The binder covers a patch of the VapC45 PIN like domain-containing protein from Actinomycetes, where the target's N-terminal segment meets the ends of two helices and the loops that follow them. The patch is rich in glycine and alanine, whose small size leaves backbone groups within a partner's reach. The binder is a helical miniprotein of 81 residues. Every structure and every effect on binding described here is computed, not measured.

Target sequence: MTGLHFFVDRSLGRRQVPDLLRADGWDLATLAEHYGIPADEDVTDVEWLRLAGQHAWPVLMKDERIRYRSAERAALLEHGVRAFCLTSGNLTGREMAELFIGHRSAIWDQAAGAGAALFAVSRTALRQVDLND

Starting binder: MSEEERKVLARVEKMGSLDYPSMIRLGRYLIYLIKEGAVRDKEVMRAFLEAYEERLREHPDPKYREPAEEVARELRRLISQ

The predicted pose of the binder on its target:
Amino acid sequence: MTGLHFFVDRSLGRRQVPDLLRADGWDLATLAEHYGIPADEDVTDVEWLRLAGQHAWPVLMKDERIRYRSAERAALLEHGVRAFCLTSGNLTGREMAELFIGHRSAIWDQAAGAGAALFAVSRTALRQVDLND
Amino acid sequence: MSEEERKVLARVEKMGSLDYPSMIRLGRYLIYLIKEGAVRDKEVMRAFLEAYEERLREHPDPKYREPAEEVARELRRLISQ
């Protein structure tokens, strides 16, 4: 893989979202593809974020409560990870994919940015979330 | 010079201040831009690669060596075309 390569959290599902993103031209791997099934379900968020940092992979995830996940935010900082997180509830797989696709250019540009970062992805905005607290 | 090529040169000037994950991601994004035809000027590509490889030589980090070198190899290949 020679371009931007995203690591996709299991919170986005194993098939529909990854398939739709790949059809849109995204280069990615899922936790299931990396760790195998069902081992992917046992990996902690801190552990797979560390792995993503080691490979310099930006990450895609969904977590309505990411602002309250201090261990996960600390892992982003420690490992220099750039993360794009859906924070809306009750999304279908298609809706999740559409949110990422609707912001594709901004996400790809920000994925190439410097330092650790967390971006909340919503229908209307790609908004950086403060990692400090 | 295109907008993307100008942005690449600006990032070359800041290479020394990037952490390794950031430097690798930037190199991967440049590879993508080259393949899409958004960056065509080989002098821009060489300027990036020169700064990138200097960074690897002056501040090696074994944790990132393999992914960092993979980027350099691919850039050299693309420049040689």

The starting design meets the target mainly through its second helix, with further contacts from the fourth. Each mutant is made from the best design so far and compared with it.

## Mutant 1: L26E/I31G

L26E/I31G comes out far behind the starting design in the prediction. Both positions lie in binder helix 2, where L26 only grazes target A112 and I31 rests against target T2. The mutant has no reliably modelled pose, so its contacts are unknown. Glycine removes a packing side chain and tends to destabilize helices, while glutamate puts a charge where leucine may support the fold. Either could be responsible.

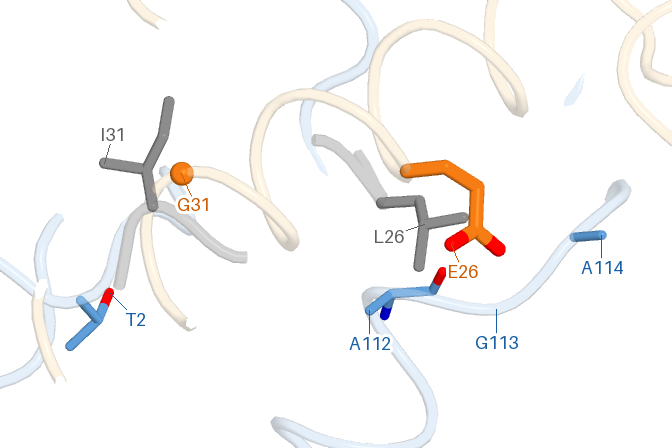
L26E/I31G near target T2, A112 and A114, with old side chains in gray, new ones in orange and target residues in blue. Here and below, any dashes link polar atoms that lie close in one sampled model; only those that persist from model to model count as bonds in the text.

## Mutant 2: R11I/Y29L

R11I/Y29L is predicted to weaken binding greatly. Binder R11, in helix 1, hardly reaches target D109 and A112, whereas Y29, in helix 2, packs against target L4 and A112. Leucine may be too short to replace that ring, but the mutant's placement is uncertain and the two changes cannot be separated.

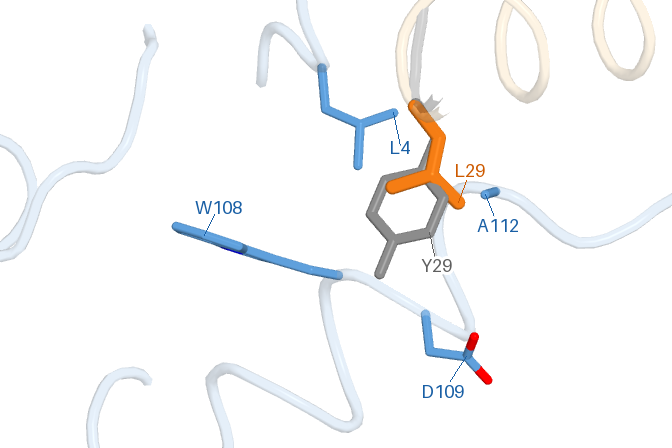
Y29L overlaid on the earlier design's pose, with target L4, W108, D109 and A112.

## Mutant 3: K35R

K35R leaves predicted binding about the same. In binder helix 2, lysine and arginine both hydrogen-bond to target T2, so one long, positive donor apparently stands in for another. Binder R28 and E70 also pick up packing against that threonine, without evident benefit. The starting design remains the best so far.

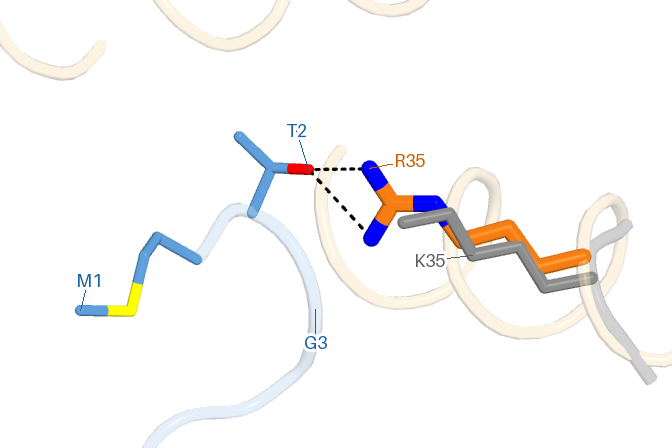
K35R beside target M1, T2 and G3.

## Mutant 4: R28H

With R28H, the design falls far behind in the prediction. Binder R28, in the middle of helix 2, lies against target G3 and hydrogen-bonds to the backbone of target H55 and A56. Histidine is much shorter and usually uncharged, so it probably cannot bridge the same gap. No dependable pose emerges for it.

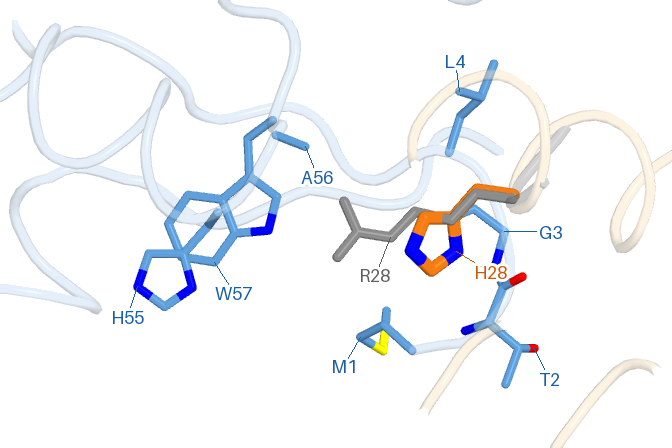
R28H overlaid on the earlier design's pose, with target G3, H55 and A56.

## Mutant 5: R25F

R25F is predicted to weaken binding sharply. From helix 2, binder R25 packs against target A56 and R82 and hydrogen-bonds to the backbone of target G80, A111, G113 and G115. Arginine's flat guanidinium group can donate to several carbonyl oxygens at once, which presumably outweighs repulsion from target R82. Phenylalanine is also flat but its ring has no donors, and the mutant cannot be placed with confidence.

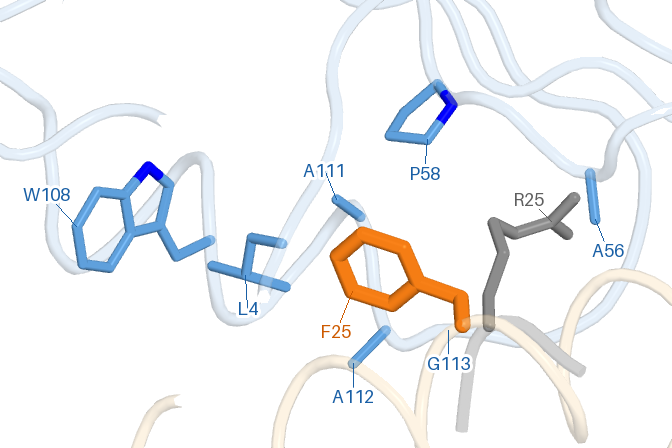
R25F among target A56, P58, A111 and G113.

## Mutant 6: R28W

The prediction puts R28W far behind. Tryptophan offers a broad surface, but its rigid ring and lone NH seem a poor substitute for arginine's bonds to the backbone of target H55 and A56. Its bulk might also crowd target G3, though the modelled complex is too uncertain to show this.

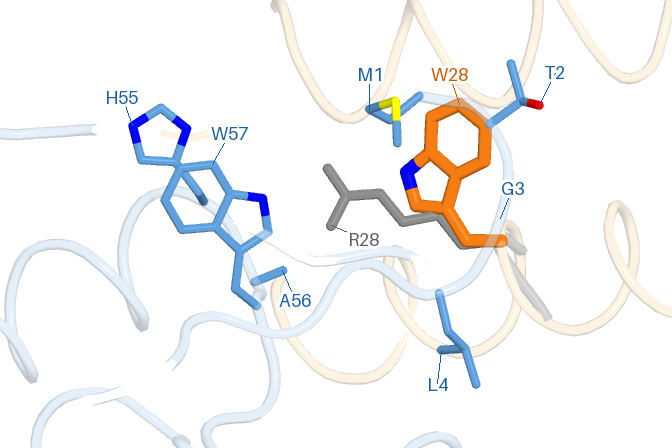
R28W superimposed on the earlier design's pose, near target G3, H55 and A56.

## Mutant 7: R28K

R28K also comes out far behind in the prediction. Lysine keeps the positive charge and much of the length of binder R28, yet yields no trustworthy pose. Charge alone thus appears insufficient: the target backbone at H55 and A56 probably needs the reach and spread of donors that guanidinium provides.

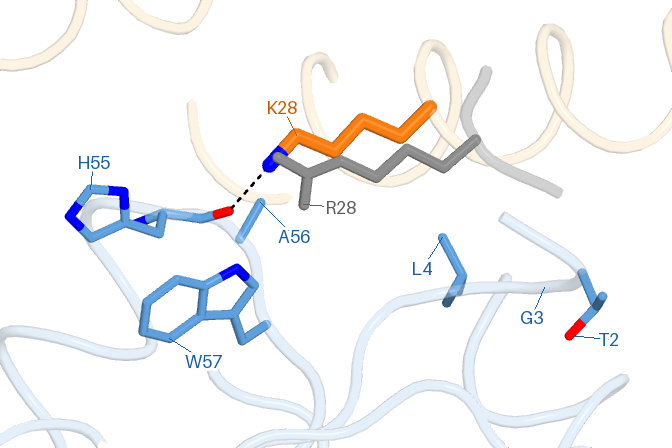
R28K with target G3, L4, H55 and A56.

## Mutant 8: R25N

For R25N, the prediction is much weaker binding. Asparagine can donate hydrogen bonds, but it is probably too short to reach from binder helix 2 to both target G80 and the stretch from A111 to G115. Where this mutant sits is unresolved.

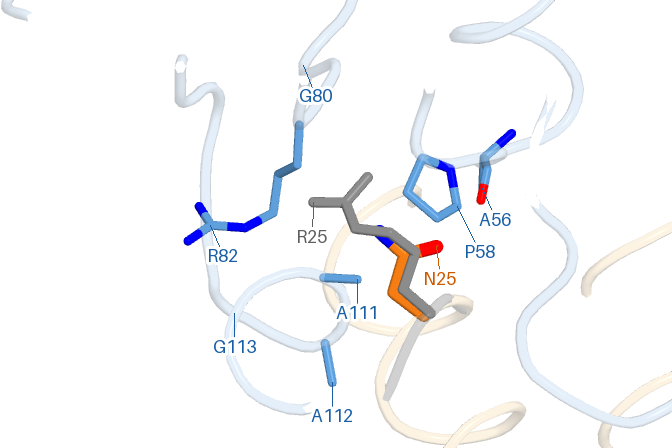
R25N overlaid on the earlier design's pose, with target G80, R82, A111 and G113.

## Mutant 9: R25M

R25M lands far behind in the prediction. Methionine resembles arginine's long, flexible stem and removes the like charge beside target R82, but it gives no reliable pose. This suggests that the hydrogen-bonding tip of binder R25 supplies something that packing alone cannot.

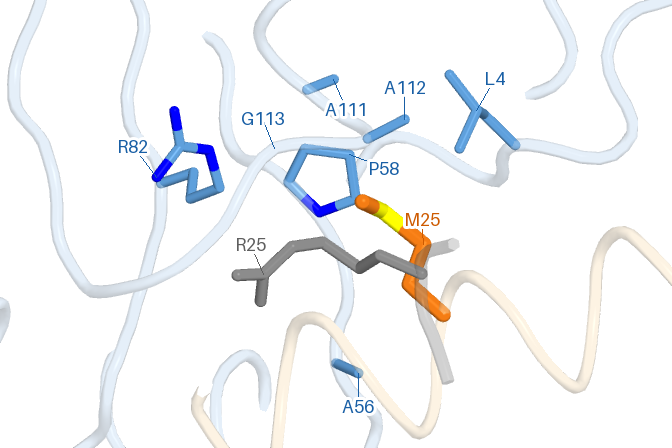
R25M near target A56, R82, A111 and G113.

## Mutant 10: I24Y/I31K

Together, I24Y/I31K are predicted to weaken binding by a wide margin. These helix 2 isoleucines lie against target A56 and T2, respectively. Tyrosine may be too large for the first site, and lysine may cover the second less well than a compact hydrophobic group. With the new contacts undetermined, neither change can be singled out.

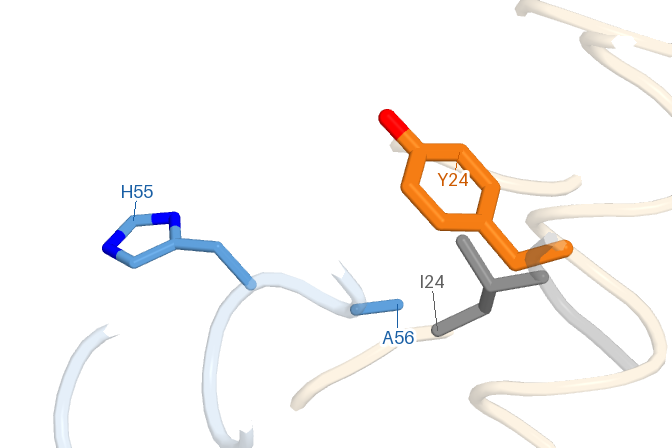
I24Y beside target H55 and A56.

## Mutant 11: P21N/Y32I

P21N/Y32I comes out behind in the prediction, though less severely than the earlier losses. Binder P21, early in helix 2, touches target A56, and Y32, three turns along, leans on target W108. Asparagine gives up proline's rigidity and nonpolar surface, while isoleucine gives up an aromatic ring. Either loss could matter, and the mutant's pose is too doubtful to decide.

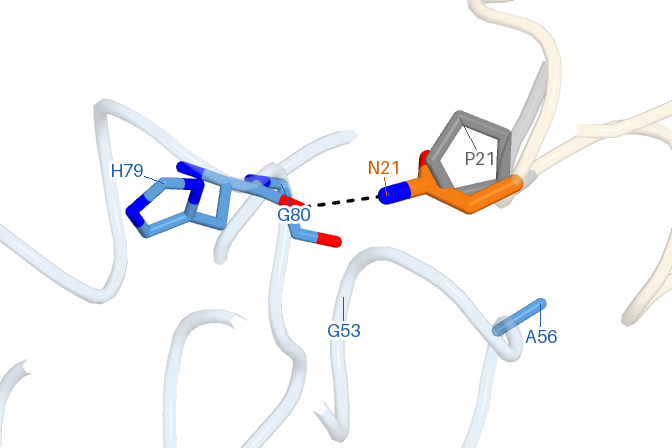
P21N with target G53, A56, H79 and G80.

## Mutant 12: R28F

R28F greatly weakens predicted binding. Its ring cannot donate the hydrogen bonds that binder R28 makes to target H55 and A56, and no convincing pose is found. Along with the histidine, tryptophan and lysine results, this points to a specific need for arginine. The starting design is still the best so far.

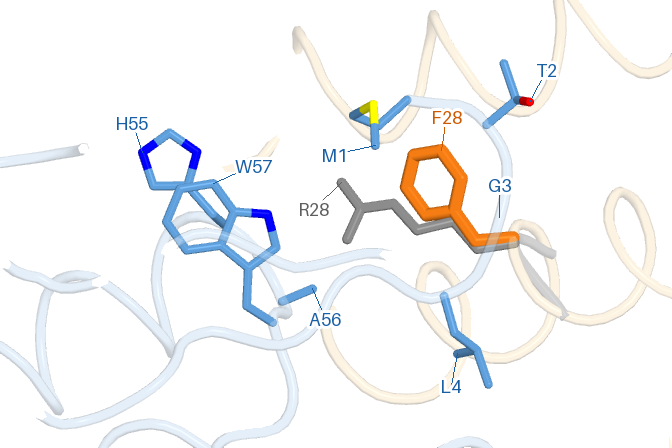
R28F superimposed on the earlier design's pose, near target G3, H55 and A56.

## Mutant 13: Y32Q

Y32Q comes out far ahead in the prediction. Where tyrosine packs only against target W108, glutamine keeps that contact, touches target L4 and hydrogen-bonds to its backbone. Nearby in helix 2, binder R28 gains packing with target L4 and binder Y29 with target D109, although binder K35 loses its hydrogen bond to target T2.

A slim, flexible amide can both donate and accept hydrogen bonds, which plausibly suits the accessible backbone of the target's N-terminal segment. As the only change, Y32Q earns the credit, and it is carried forward.

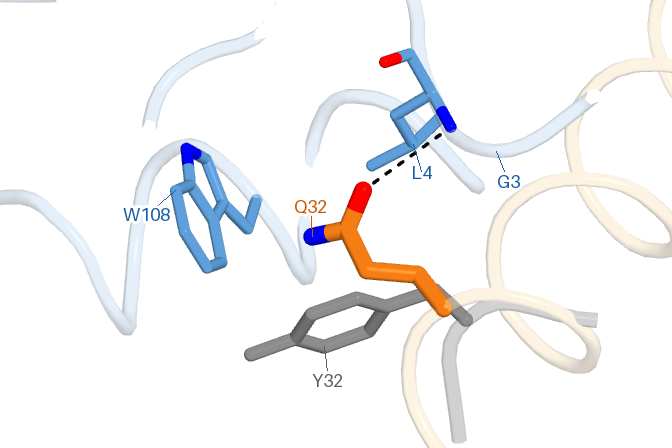
Y32Q beside target G3, L4 and W108.

## Mutant 14: K35R/P67L

Added to Y32Q, K35R/P67L is predicted to strengthen binding. Binder K35 now merely brushes target M1, and arginine restores a hydrogen bond to target T2. In binder helix 4, P67 has no lasting target contact, whereas leucine packs against target H55. Binder R11 also gains a hydrogen bond to the backbone of target D109.

Leucine may help by adding nonpolar contact or by making the helix more regular. K35R alone is neutral in mutant 3, but there lysine already bonds to target T2, so that result does not settle which change helps here. Both are carried forward.

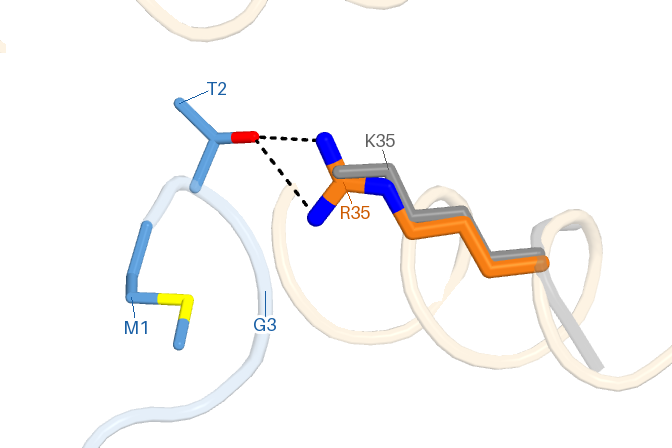
K35R with target M1, T2 and G3.

## Mutant 15: Q32Y/L56I

Q32Y/L56I falls behind the best design so far in the prediction. Tyrosine at binder position 32 still meets target W108 but lacks the bond to the backbone of target L4. Binder R28 loses its packing with target T2, and binder R11 shifts its backbone bond from target D109 to A112. Binder position 56, in helix 3, has no persistent target contact with either side chain. Given mutant 13, losing glutamine is the likelier cause, though L56I could affect the fold. Neither change is kept.

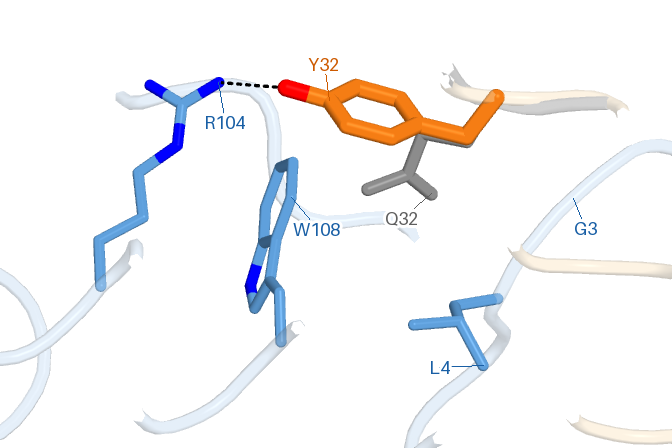
Q32Y near target G3, L4, R104 and W108.

## Mutant 16: R25S/E70H

R25S/E70H is predicted to weaken binding drastically. Serine is probably far too short to replace the bonds from binder R25 to the target backbone, while E70H alters a helix 4 residue that rests on target T2. The mutant has no well-defined pose. The other replacements at position 25 suggest that R25S could account for the loss, but the effect of E70H is unknown.

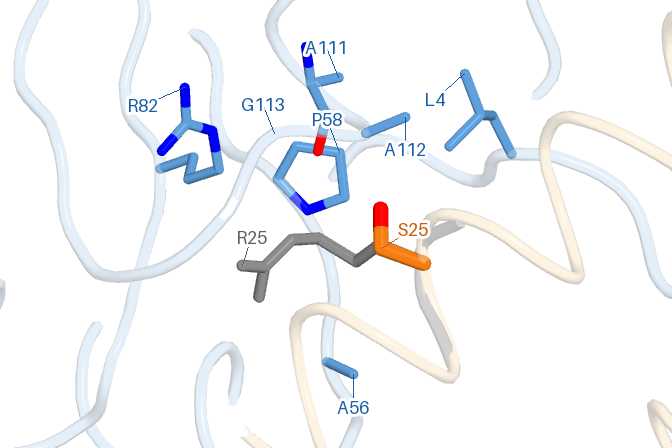
R25S overlaid on the earlier design's pose, with target A56, R82, A111 and G113.

## What this target wants from a binder

The best design overall is mutant 14, which carries Y32Q/K35R/P67L. It comes out far ahead of the start in the prediction, with a confidently modelled interface.

Final binder: MSEEERKVLARVEKMGSLDYPSMIRLGRYLIQLIREGAVRDKEVMRAFLEAYEERLREHPDPKYRELAEEVARELRRLISQ

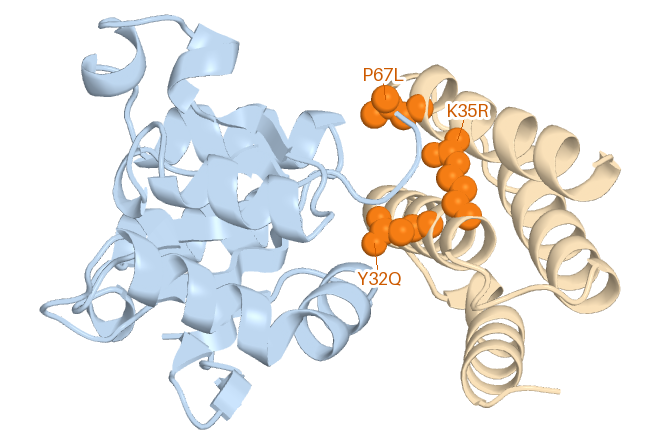
The final complex, with the target in pale blue, the binder in pale orange and side chains that differ from the start as orange spheres.

The predictions favor a helix whose long polar side chains reach the target's backbone. Binder R25 bonds to target G80, A111, G113 and G115, and binder R28 to target H55 and A56. Both positions appear to need arginine. At binder position 32, glutamine is favored over tyrosine, probably because it bonds to target L4 while still touching W108.

Packing surrounds these bonds: binder I24 meets target A56, binder I31 meets target T2, and binder Y29 spans target L4, W108, D109 and A112. These positions are changed only in pairs, so their individual importance is less certain. At the edges, binder R35 and L67 are favored together, offering a donor to target T2 and a nonpolar surface to target H55, and binder R11 forms a modelled salt bridge with target D109.

The predictions argue against disturbing the packing along helix 2 and, most consistently, against replacing either central arginine with a side chain that copies only its charge, its flatness or its length.